Mutating a nanobody against ribosomal protein bL21

The target was large ribosomal subunit protein bL21 from Chloroflexota.

Target sequence: MNSFAIVQTGGKQYRVHEGDTIRVESIEGDEGDTVTLKSVKLVSLNGETSVGTPEVEGAEVQAEVVNKGKGKKIVVFKYKAKTRYRRKNGHRQNFTDLRITDISLGESPN

Starting nanobody, numbered sequentially rather than by an antibody scheme: QVQLVESGGGPVEAGGSLRLSCAASGRTDSIKFMAWFRQAPGKEREFLSVLFIGINLTSIADSVKGRFTMSRDPAKITVYLQMNGLKPEDTAVYYCAALTGRLRISRNIEDEMDDWGQGTQVTVSS

Modelled complex:
């Protein structure tokens, strides 16, 4: 059966199917935990598509947390007139790597 | 438990039509999905169609798309498989199945089903 979903997390959308690994903005959960992504915008089941308005009711994507960490540093250069070059700070965006384990349909959550 | 009874099978000439029915009884209020499968002699069981009652999602296998249509009776837990343009290769035992839990659509849908009917024979002569 050919299936996929479009999930939204961290302001971005991801097209996923079982076995994919996606890197998302960090979410709660430790490595080895199972997490459920409920913001599902589209589900395709054997070529038939259900599009959410805004989300597909009853659809969930389950994933395993496989890694967490910090991404590339983004250097934020801040000035005061007298200390201009001494303000080099890095920011890292925390990430979570998720391995997609299931796409499911069922009862809507309350 | 849910009991499923298929009916409407039988012999039919090539190019003909049949409508299969599957009536559910028992704990029917808990059914969330109903599906049709078939098994030809010497072959593996083949998925044909599934209907998710909650969101009107219906999927039908490519091998029969355009010829077969799944539907349900809105007043009761009965589903239908309308089969048009029948061919000798459609000869098989047709099965109805039901699921009361969540359907994992990334998995083999046959393995997800909770309850199965005993099947109804469809024989298409050339």
């Amino acid at each position: 059966m050919n299936s996929f979903a479009i999930v939204q997390t961290g302001g971005k959308q991801y097209r996923v199917h079982e076995g994919d690994t996606i890197r998302v903005e960090s979410i709660e959960g430790d490595e080895g935990d199972t997490v459920t992504l409920k913001s599902v915008k589209l589900v395709s089941l054997n070529g038939e598509t259900s599009v959410g308005t805004p989300e597909v009711e009853g659809a969930e994507v389950q994933a395993e947390v496989v890694n967490k960490g910090k991404g590339k540093k983004i250097v934020v250069f801040k000035y005061k007139a007298k200390t201009r070059y001494r303000r080099k700070n890095g920011h890292r965006q925390n990430f979570t790597d998720l391995r997609i384990t299931d796409i499911s349909l069922g009862e809507s959550p309350n | 438990q849910v009991q499923l009874v298929e009916s409407g099978g039988g012999p039919v000439e090539a190019g003909g039509s049949l409508r299969l029915s599957c009536a559910a009884s028992g704990r029917t209020d808990s059914i969330k999905f109903m599906a049709w499968f078939r098994q030809a002699p010497g072959k593996e069981r083949e998925f044909l169609s599934v209907l998710f009652i909650g969101i009107n999602l219906t999927s039908i296998a490519d091998s029969v798309k355009g010829r077969f249509t799944m539907s349900r009776d809105p007043a009761k837990i009965t589903v239908y498989l309308q089969m048009n343009g029948l061919k000798p290769e459609d000869t098989a035992v047709y099965y109805c199945a039901a699921l009361t839990g969540r359907l994992r659509i990334s998995r083999n849908i046959e393995d997800e089903m909770d309850d199965w009917g005993q099947g109804t024979q469809v024989t298409v002569s050339s």

Every structure and outcome here was computed, and none was measured in an experiment.

The first variant was R102F/I105Y, both in CDR3. Binder Arg102 had formed a salt bridge with target Glu60 and hydrogen bonds to the backbone of target Gly58, Ser104 and Glu107. Binder Ile105 had rested against target Ser3, Leu45, Ile103 and Leu105. The pair was predicted to weaken binding greatly, and the starting design remained the parent sequence. The variant could not be placed reliably on the target, so neither mutation could be singled out.

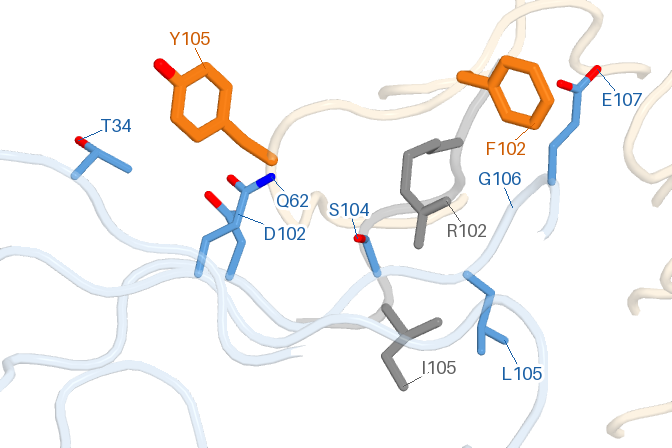
R102F/I105Y is laid onto the earlier pose near target Asp102, Ser104, Leu105 and Glu107, with old side chains gray, new ones orange and target residues blue. Each close-up shows one of several predicted models, with close polar atoms joined by dashes; the description keeps to bonds found in a majority of the models.

G54K changed a CDR2 glycine that had made no consistent contact with the target. It brought a predicted gain and entered the parent sequence. The new lysine formed salt bridges with target Glu57 and Glu107. A positive charge between these acidic loop residues probably outweighed the contacts lost elsewhere, such as that of binder Phe47 with target Met1.

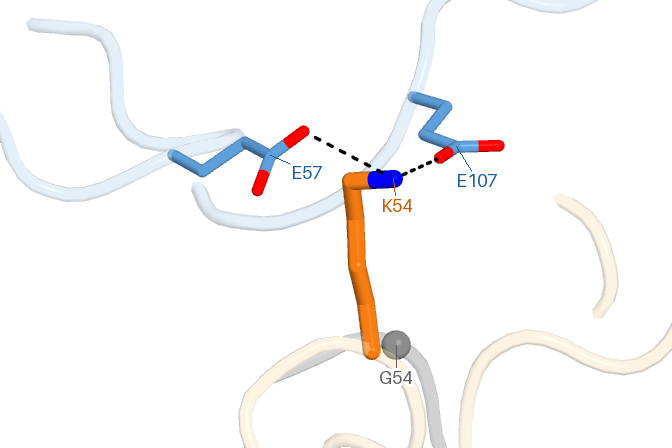
G54K is shown with target Glu57 and Glu107.

I105V/I109V shortened two CDR3 side chains. Binder Ile105 still lay against target Ser3, Leu45, Ile103 and Leu105, while binder Ile109 now had no regular partner. The variant ranked better, and both valines were kept. Val105 preserved the isoleucine's contacts, including a backbone hydrogen bond with target Ile103, and Val109 grazed target Met1. Farther away, binder Ile60 and Asp62 gained hydrogen bonds to target Asn46 as binder Ser59 lost its own. The nanobody may have settled differently, since the local contacts explained little.

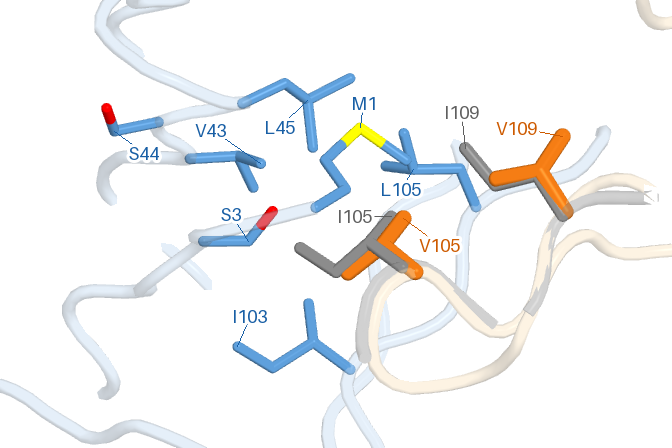
I105V/I109V is shown with target Met1, Ser3, Leu45, Ile103 and Leu105.

In T58L/R102L, binder Thr58 had only brushed target Leu45 and Glu48, whereas binder Arg102 had bonded to target Gly58, Glu60 and Ser104. The result was a predicted loss, and the parent sequence stood. Leu58 remained peripheral. Leu102 lay against target Gly106 and Glu107 without the arginine's polar bonds, and binder Lys32 and Lys54 lost their salt bridges to target Glu107. Removing the arginine was the likelier cause, though it was not tested alone.

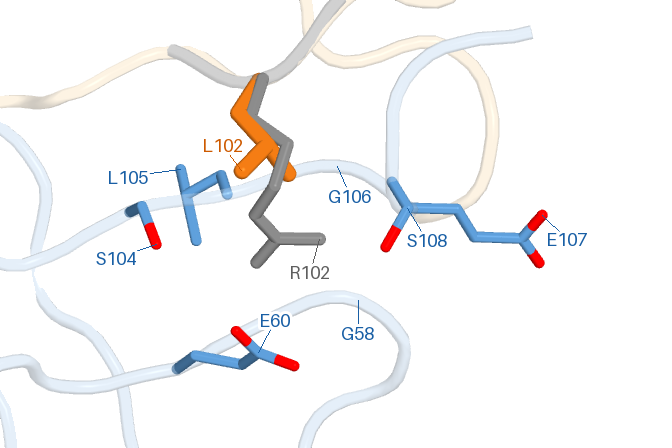
R102L is shown with target Gly58, Glu60, Ser104, Gly106 and Glu107.

F33I/F52Y altered phenylalanines in CDR1 and CDR2. Both had contacted target Leu105 and Gly106, and binder Phe52 had also reached target Gly58. Together the mutations were predicted to strengthen binding, and they were carried forward. Ile33 kept only a faint contact with target Leu105. Tyr52 stayed against target Leu105 and Gly106 and added a hydrogen bond to the backbone of target Glu57. That bond may have helped, as may reduced crowding at position 33.

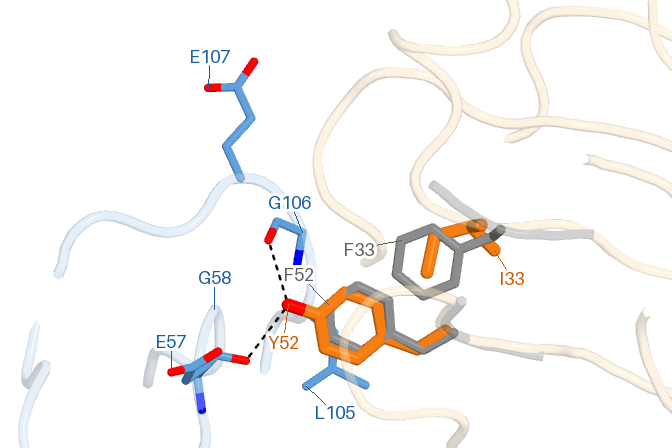
F33I/F52Y is shown with target Glu57, Gly58, Leu105 and Gly106.

I55L/R102K made two conservative substitutions. Binder Ile55, in CDR2, had lightly touched target Ser50, Val56 and Glu57, and binder Arg102 had held its bonds to target Gly58, Glu60 and Ser104. This variant ranked far worse and was dropped. No dependable model of its complex emerged. Lysine keeps the charge but lacks arginine's flat guanidinium group, which donates hydrogen bonds in several directions. Charge alone may therefore have been insufficient, although I55L could also have contributed.

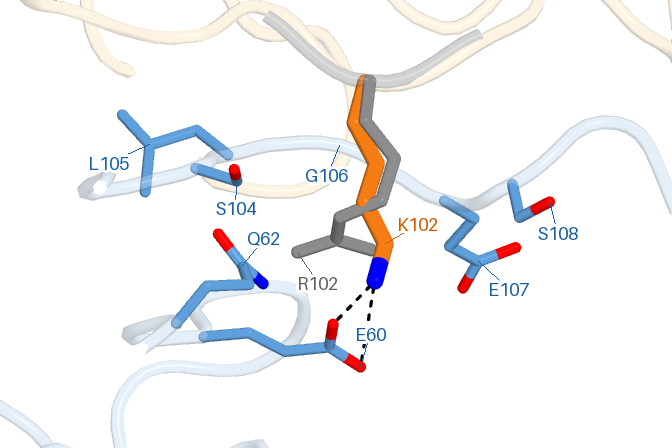
R102K is shown with target Glu60, Ser104, Gly106 and Glu107.

V105F enlarged the binder valine that sat against target Leu45, Ile103 and Leu105. It was predicted to impair binding, so the parent sequence kept valine. The ring additionally reached target Ser3 and Ser104, and the binder backbone at positions 105 and 106 gained hydrogen bonds to target Asp102. However, binder Arg107 lost its salt bridge to that aspartate, and binder Asp62 lost its bond to target Asn46. Accommodating the ring apparently cost more than it returned in this background.

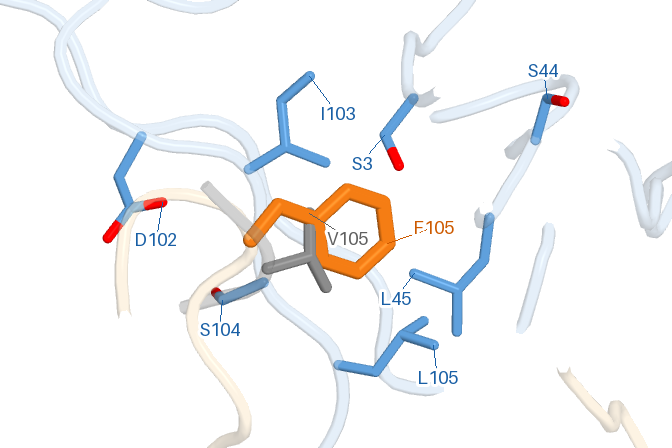
V105F is shown with target Ser3, Leu45, Asp102, Ile103 and Leu105.

Y52F/L57F returned to CDR2, where binder Tyr52 had bonded to the backbone of target Glu57 and binder Leu57 had touched target Leu45, Glu48 and Ser50. A predicted gain made this the new parent sequence. Phe52 gave up the hydrogen bond and lay against target Leu45 and Leu105. Phe57 kept the leucine's partners and added target Thr49 and Leu105, while binder Asp29 and Lys32 gained hydrogen bonds to target Asn110. The two rings plausibly covered the target's leucines more fully, and the tyrosine hydroxyl appeared dispensable here.

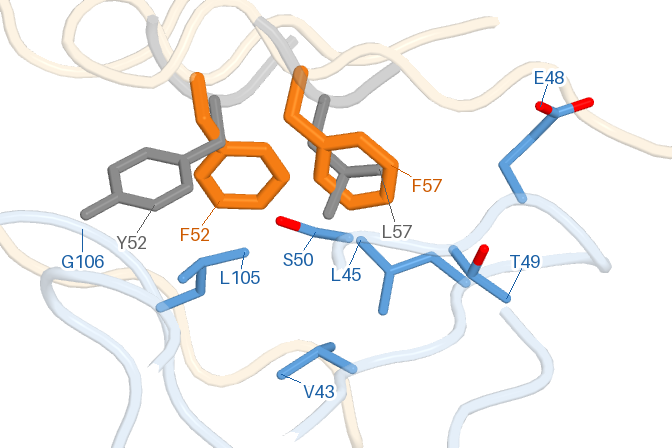
Y52F/L57F is shown with target Leu45, Glu48, Thr49, Ser50 and Leu105.

Next came K32R/I55V. Binder Lys32, in CDR1, had made a salt bridge with target Glu107 and a hydrogen bond to target Asn110, and binder Ile55 now leaned on target Leu105. The predicted loss was large, and neither mutation was kept. Arg32 touched target Glu107 and Pro109 but made neither polar bond. Val55 left target Leu105 and merely skimmed target Glu57 and Gly58. Either the looser hold on the target's tail or the poorer hydrophobic cover could have been responsible.

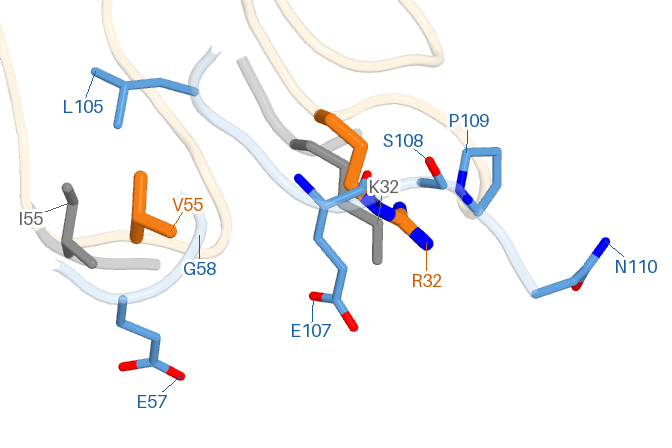
K32R/I55V is shown with target Glu57, Leu105, Glu107, Pro109 and Asn110.

I55P/L103I changed two binder residues that met target Leu105, Ile55 through packing and Leu103 through a hydrogen bond between backbones. The variant ranked far below the parent sequence and was discarded. Pro55 contacted target Val56 and Leu105, and binder Ile103 kept the backbone bond, but binder Asp29 and Lys32 lost their bonds to target Asn110. The local contacts did not explain so large a loss. Proline and beta-branched isoleucine both restrict the backbone and may have strained the loops.

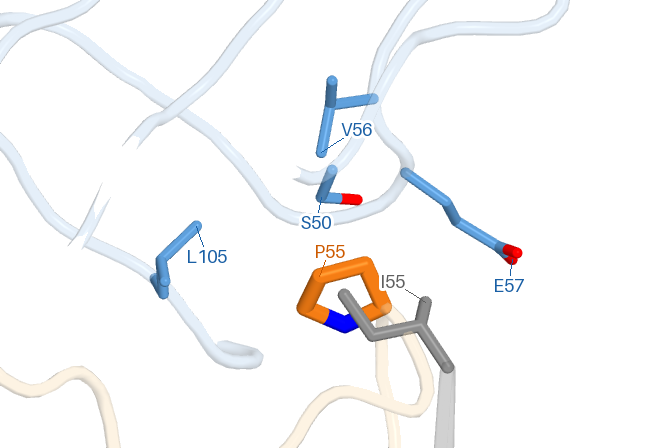
I55P is shown with target Ser50, Val56, Glu57 and Leu105.

In I33L/S106Y, binder Ile33 had scarcely reached target Leu105 and Gly106, while binder Ser106 had touched target Glu18 and bonded to the backbone of target Ile103. Binding was predicted to weaken sharply, leaving the parent sequence unchanged. Leu33 had no lasting contact. Tyr106 lay against target Glu18 and Asp102 without the serine's hydrogen bond, and the bonds to target Asn110 disappeared again. A bulky ring may have fitted poorly so near the target strand, though its effect was not isolated.

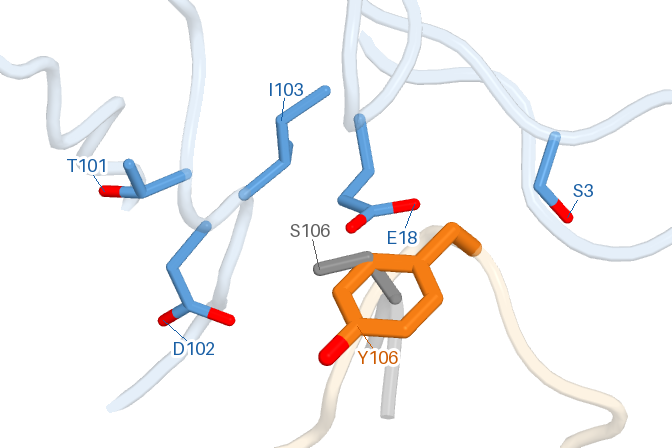
S106Y is shown with target Glu18, Asp102 and Ile103.

S59Y/S106N replaced the same serine along with binder Ser59, which had touched target Leu45 and bonded to its backbone. The variant ranked about level with the parent sequence and was not adopted. Tyr59 spread over target Met1, Leu45, Asn46 and Glu48, and Asn106 hydrogen-bonded to target Glu18, Thr101, Asp102 and Ile103. Meanwhile, binder Arg102 lost hydrogen bonds to target Ser104 and Gly106, so gains and losses may have cancelled.

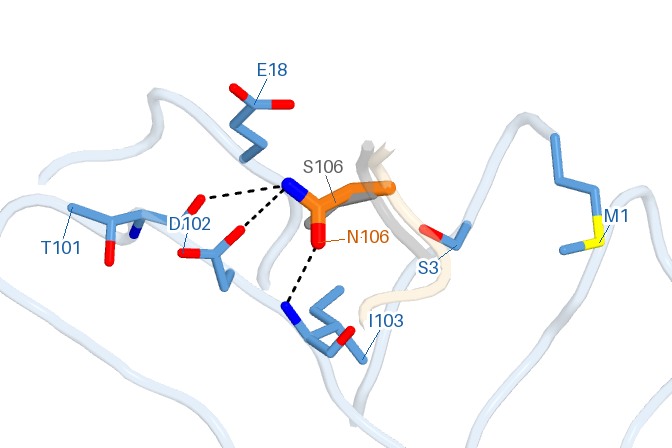
S106N is shown with target Glu18, Thr101, Asp102 and Ile103.

T100Y/V105F put two aromatic residues into CDR3. Binder Thr100 had just reached target Pro109, and binder Val105 had rested on target Leu45 and Ile103. The pair was predicted to improve binding and joined the parent sequence. Tyr100 lightly touched target Glu107, Ser108 and Pro109. Phe105 contacted target Ser3, Val43, Leu45, Ile103 and Leu105, and its backbone bonded to target Asp102. V105F alone had ranked worse earlier, when the ring did not pack against target Val43. The intervening CDR2 mutations may have let it fit better, or Tyr100 may have supplied the gain.

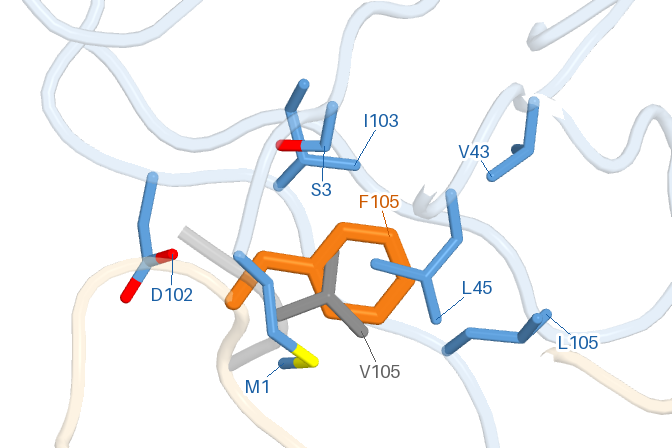
V105F is shown with target Ser3, Val43, Leu45, Ile103 and Leu105.

L103N/R107S replaced binder Leu103, whose backbone had paired with target Leu105, and binder Arg107, by now only in glancing contact with target Asp102. It ranked far worse and was set aside. The complex was too uncertain for its contacts to be read, so the cause remained open.

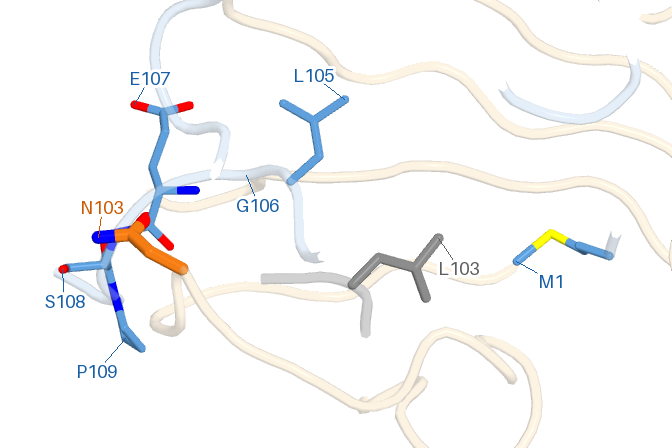
L103N is laid onto the earlier pose near target Met1, Leu105, Gly106 and Glu107.

G101I/F105Y changed binder Gly101, which had skirted target Gly106, Glu107 and Pro109, and binder Phe105, which had occupied the patch around target Val43 and Leu45. A large predicted loss left the parent sequence in place. No trustworthy binding arrangement was found. Isoleucine may have crowded the loop, or the hydroxyl may have suited the nonpolar patch poorly.

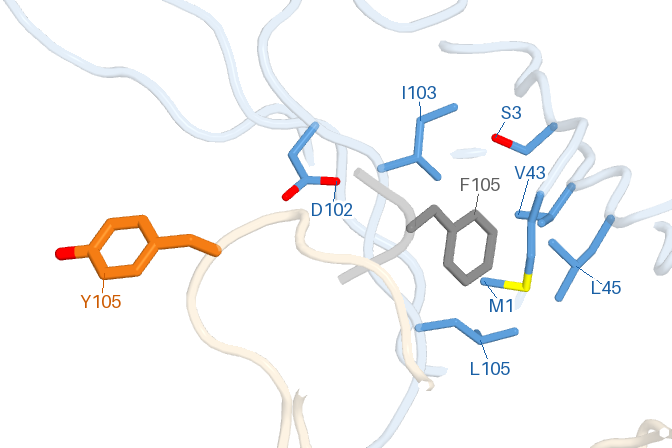
F105Y is laid onto the earlier pose near target Ser3, Val43, Leu45 and Ile103.

L103G removed the side chain of binder Leu103, whose contact had been the backbone hydrogen bond with target Leu105. On its own, it was predicted to impair binding severely, and it was not kept. Gly103 lost that bond and only grazed target Arg23, while binder Phe105 slipped off target Val43. Glycine can make the same backbone bond in principle, so the leucine probably helped hold CDR3 in the shape needed to pair with the target strand.

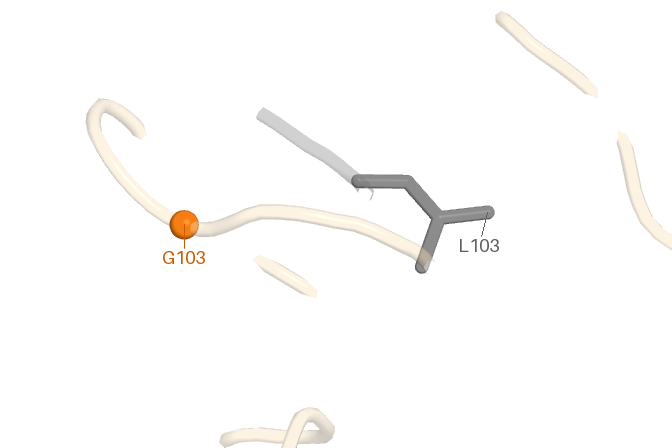
L103G is shown with the old binder laid onto the new pose and no target residue near enough to draw.

F105Y, tried alone, added a hydroxyl to the binder ring that touched target Ser3, Val43, Leu45, Ile103 and Leu105. It ranked worse, and phenylalanine stayed. Tyr105 kept the backbone hydrogen bonds and most of the packing but lost target Val43, consistent with a polar group being unwelcome there. The milder loss than with G101I/F105Y suggested that G101I had done harm of its own.

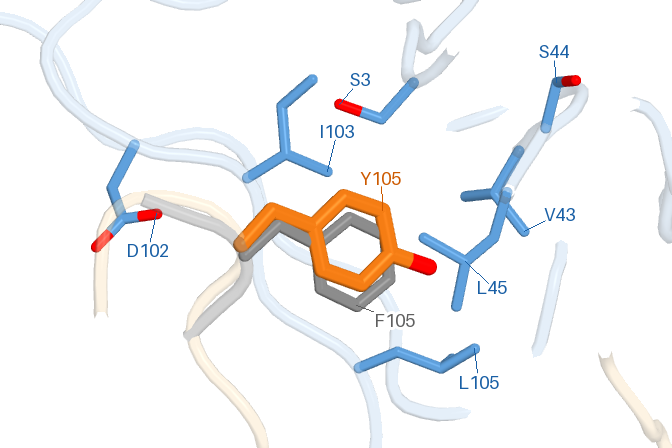
F105Y is shown with target Ser3, Val43, Leu45, Ile103 and Leu105.

The best design overall carried F33I/G54K/L57F/T100Y/I105F/I109V. It ranked far better than the start, and its interface was predicted with confidence.

Final sequence: QVQLVESGGGPVEAGGSLRLSCAASGRTDSIKIMAWFRQAPGKEREFLSVLFIKINFTSIADSVKGRFTMSRDPAKITVYLQMNGLKPEDTAVYYCAALYGRLRFSRNVEDEMDDWGQGTQVTVSS

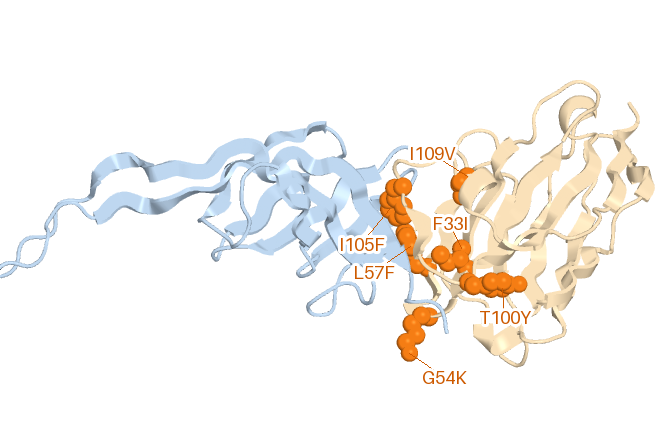
The final complex is shown with the target pale blue, the binder pale orange and side chains that differ from the start as orange spheres.

The predictions favored a binder whose CDR3 backbone paired with the target strand from Asp102 to Leu105 and whose nonpolar side chains covered target Val43, Leu45, Ile103 and Leu105. On the binder, that meant Phe52, Ile55 and Phe57, leucine at 103, and a hydrophobic residue at 105, where the choice between valine and phenylalanine may have depended on the surrounding sequence. Around this core they favored positive charges facing acidic residues: binder Arg102 at target Glu60 and the nearby backbone, binder Lys54 between target Glu57 and Glu107, and binder Lys32 beside target Glu107 and Asn110. A small polar residue appeared to suit binder position 106.

The clearest things to avoid on the binder were glycine at 103 and tyrosine at 105, each a predicted loss by itself. Every variant that replaced Arg102 or Ile55 also ranked worse, as did those with Arg32, Ile101 or Tyr106, although all of these carried a second mutation. Extra contacts at a mutated position did not ensure a predicted gain, probably because they could come at the expense of bonds elsewhere in the interface.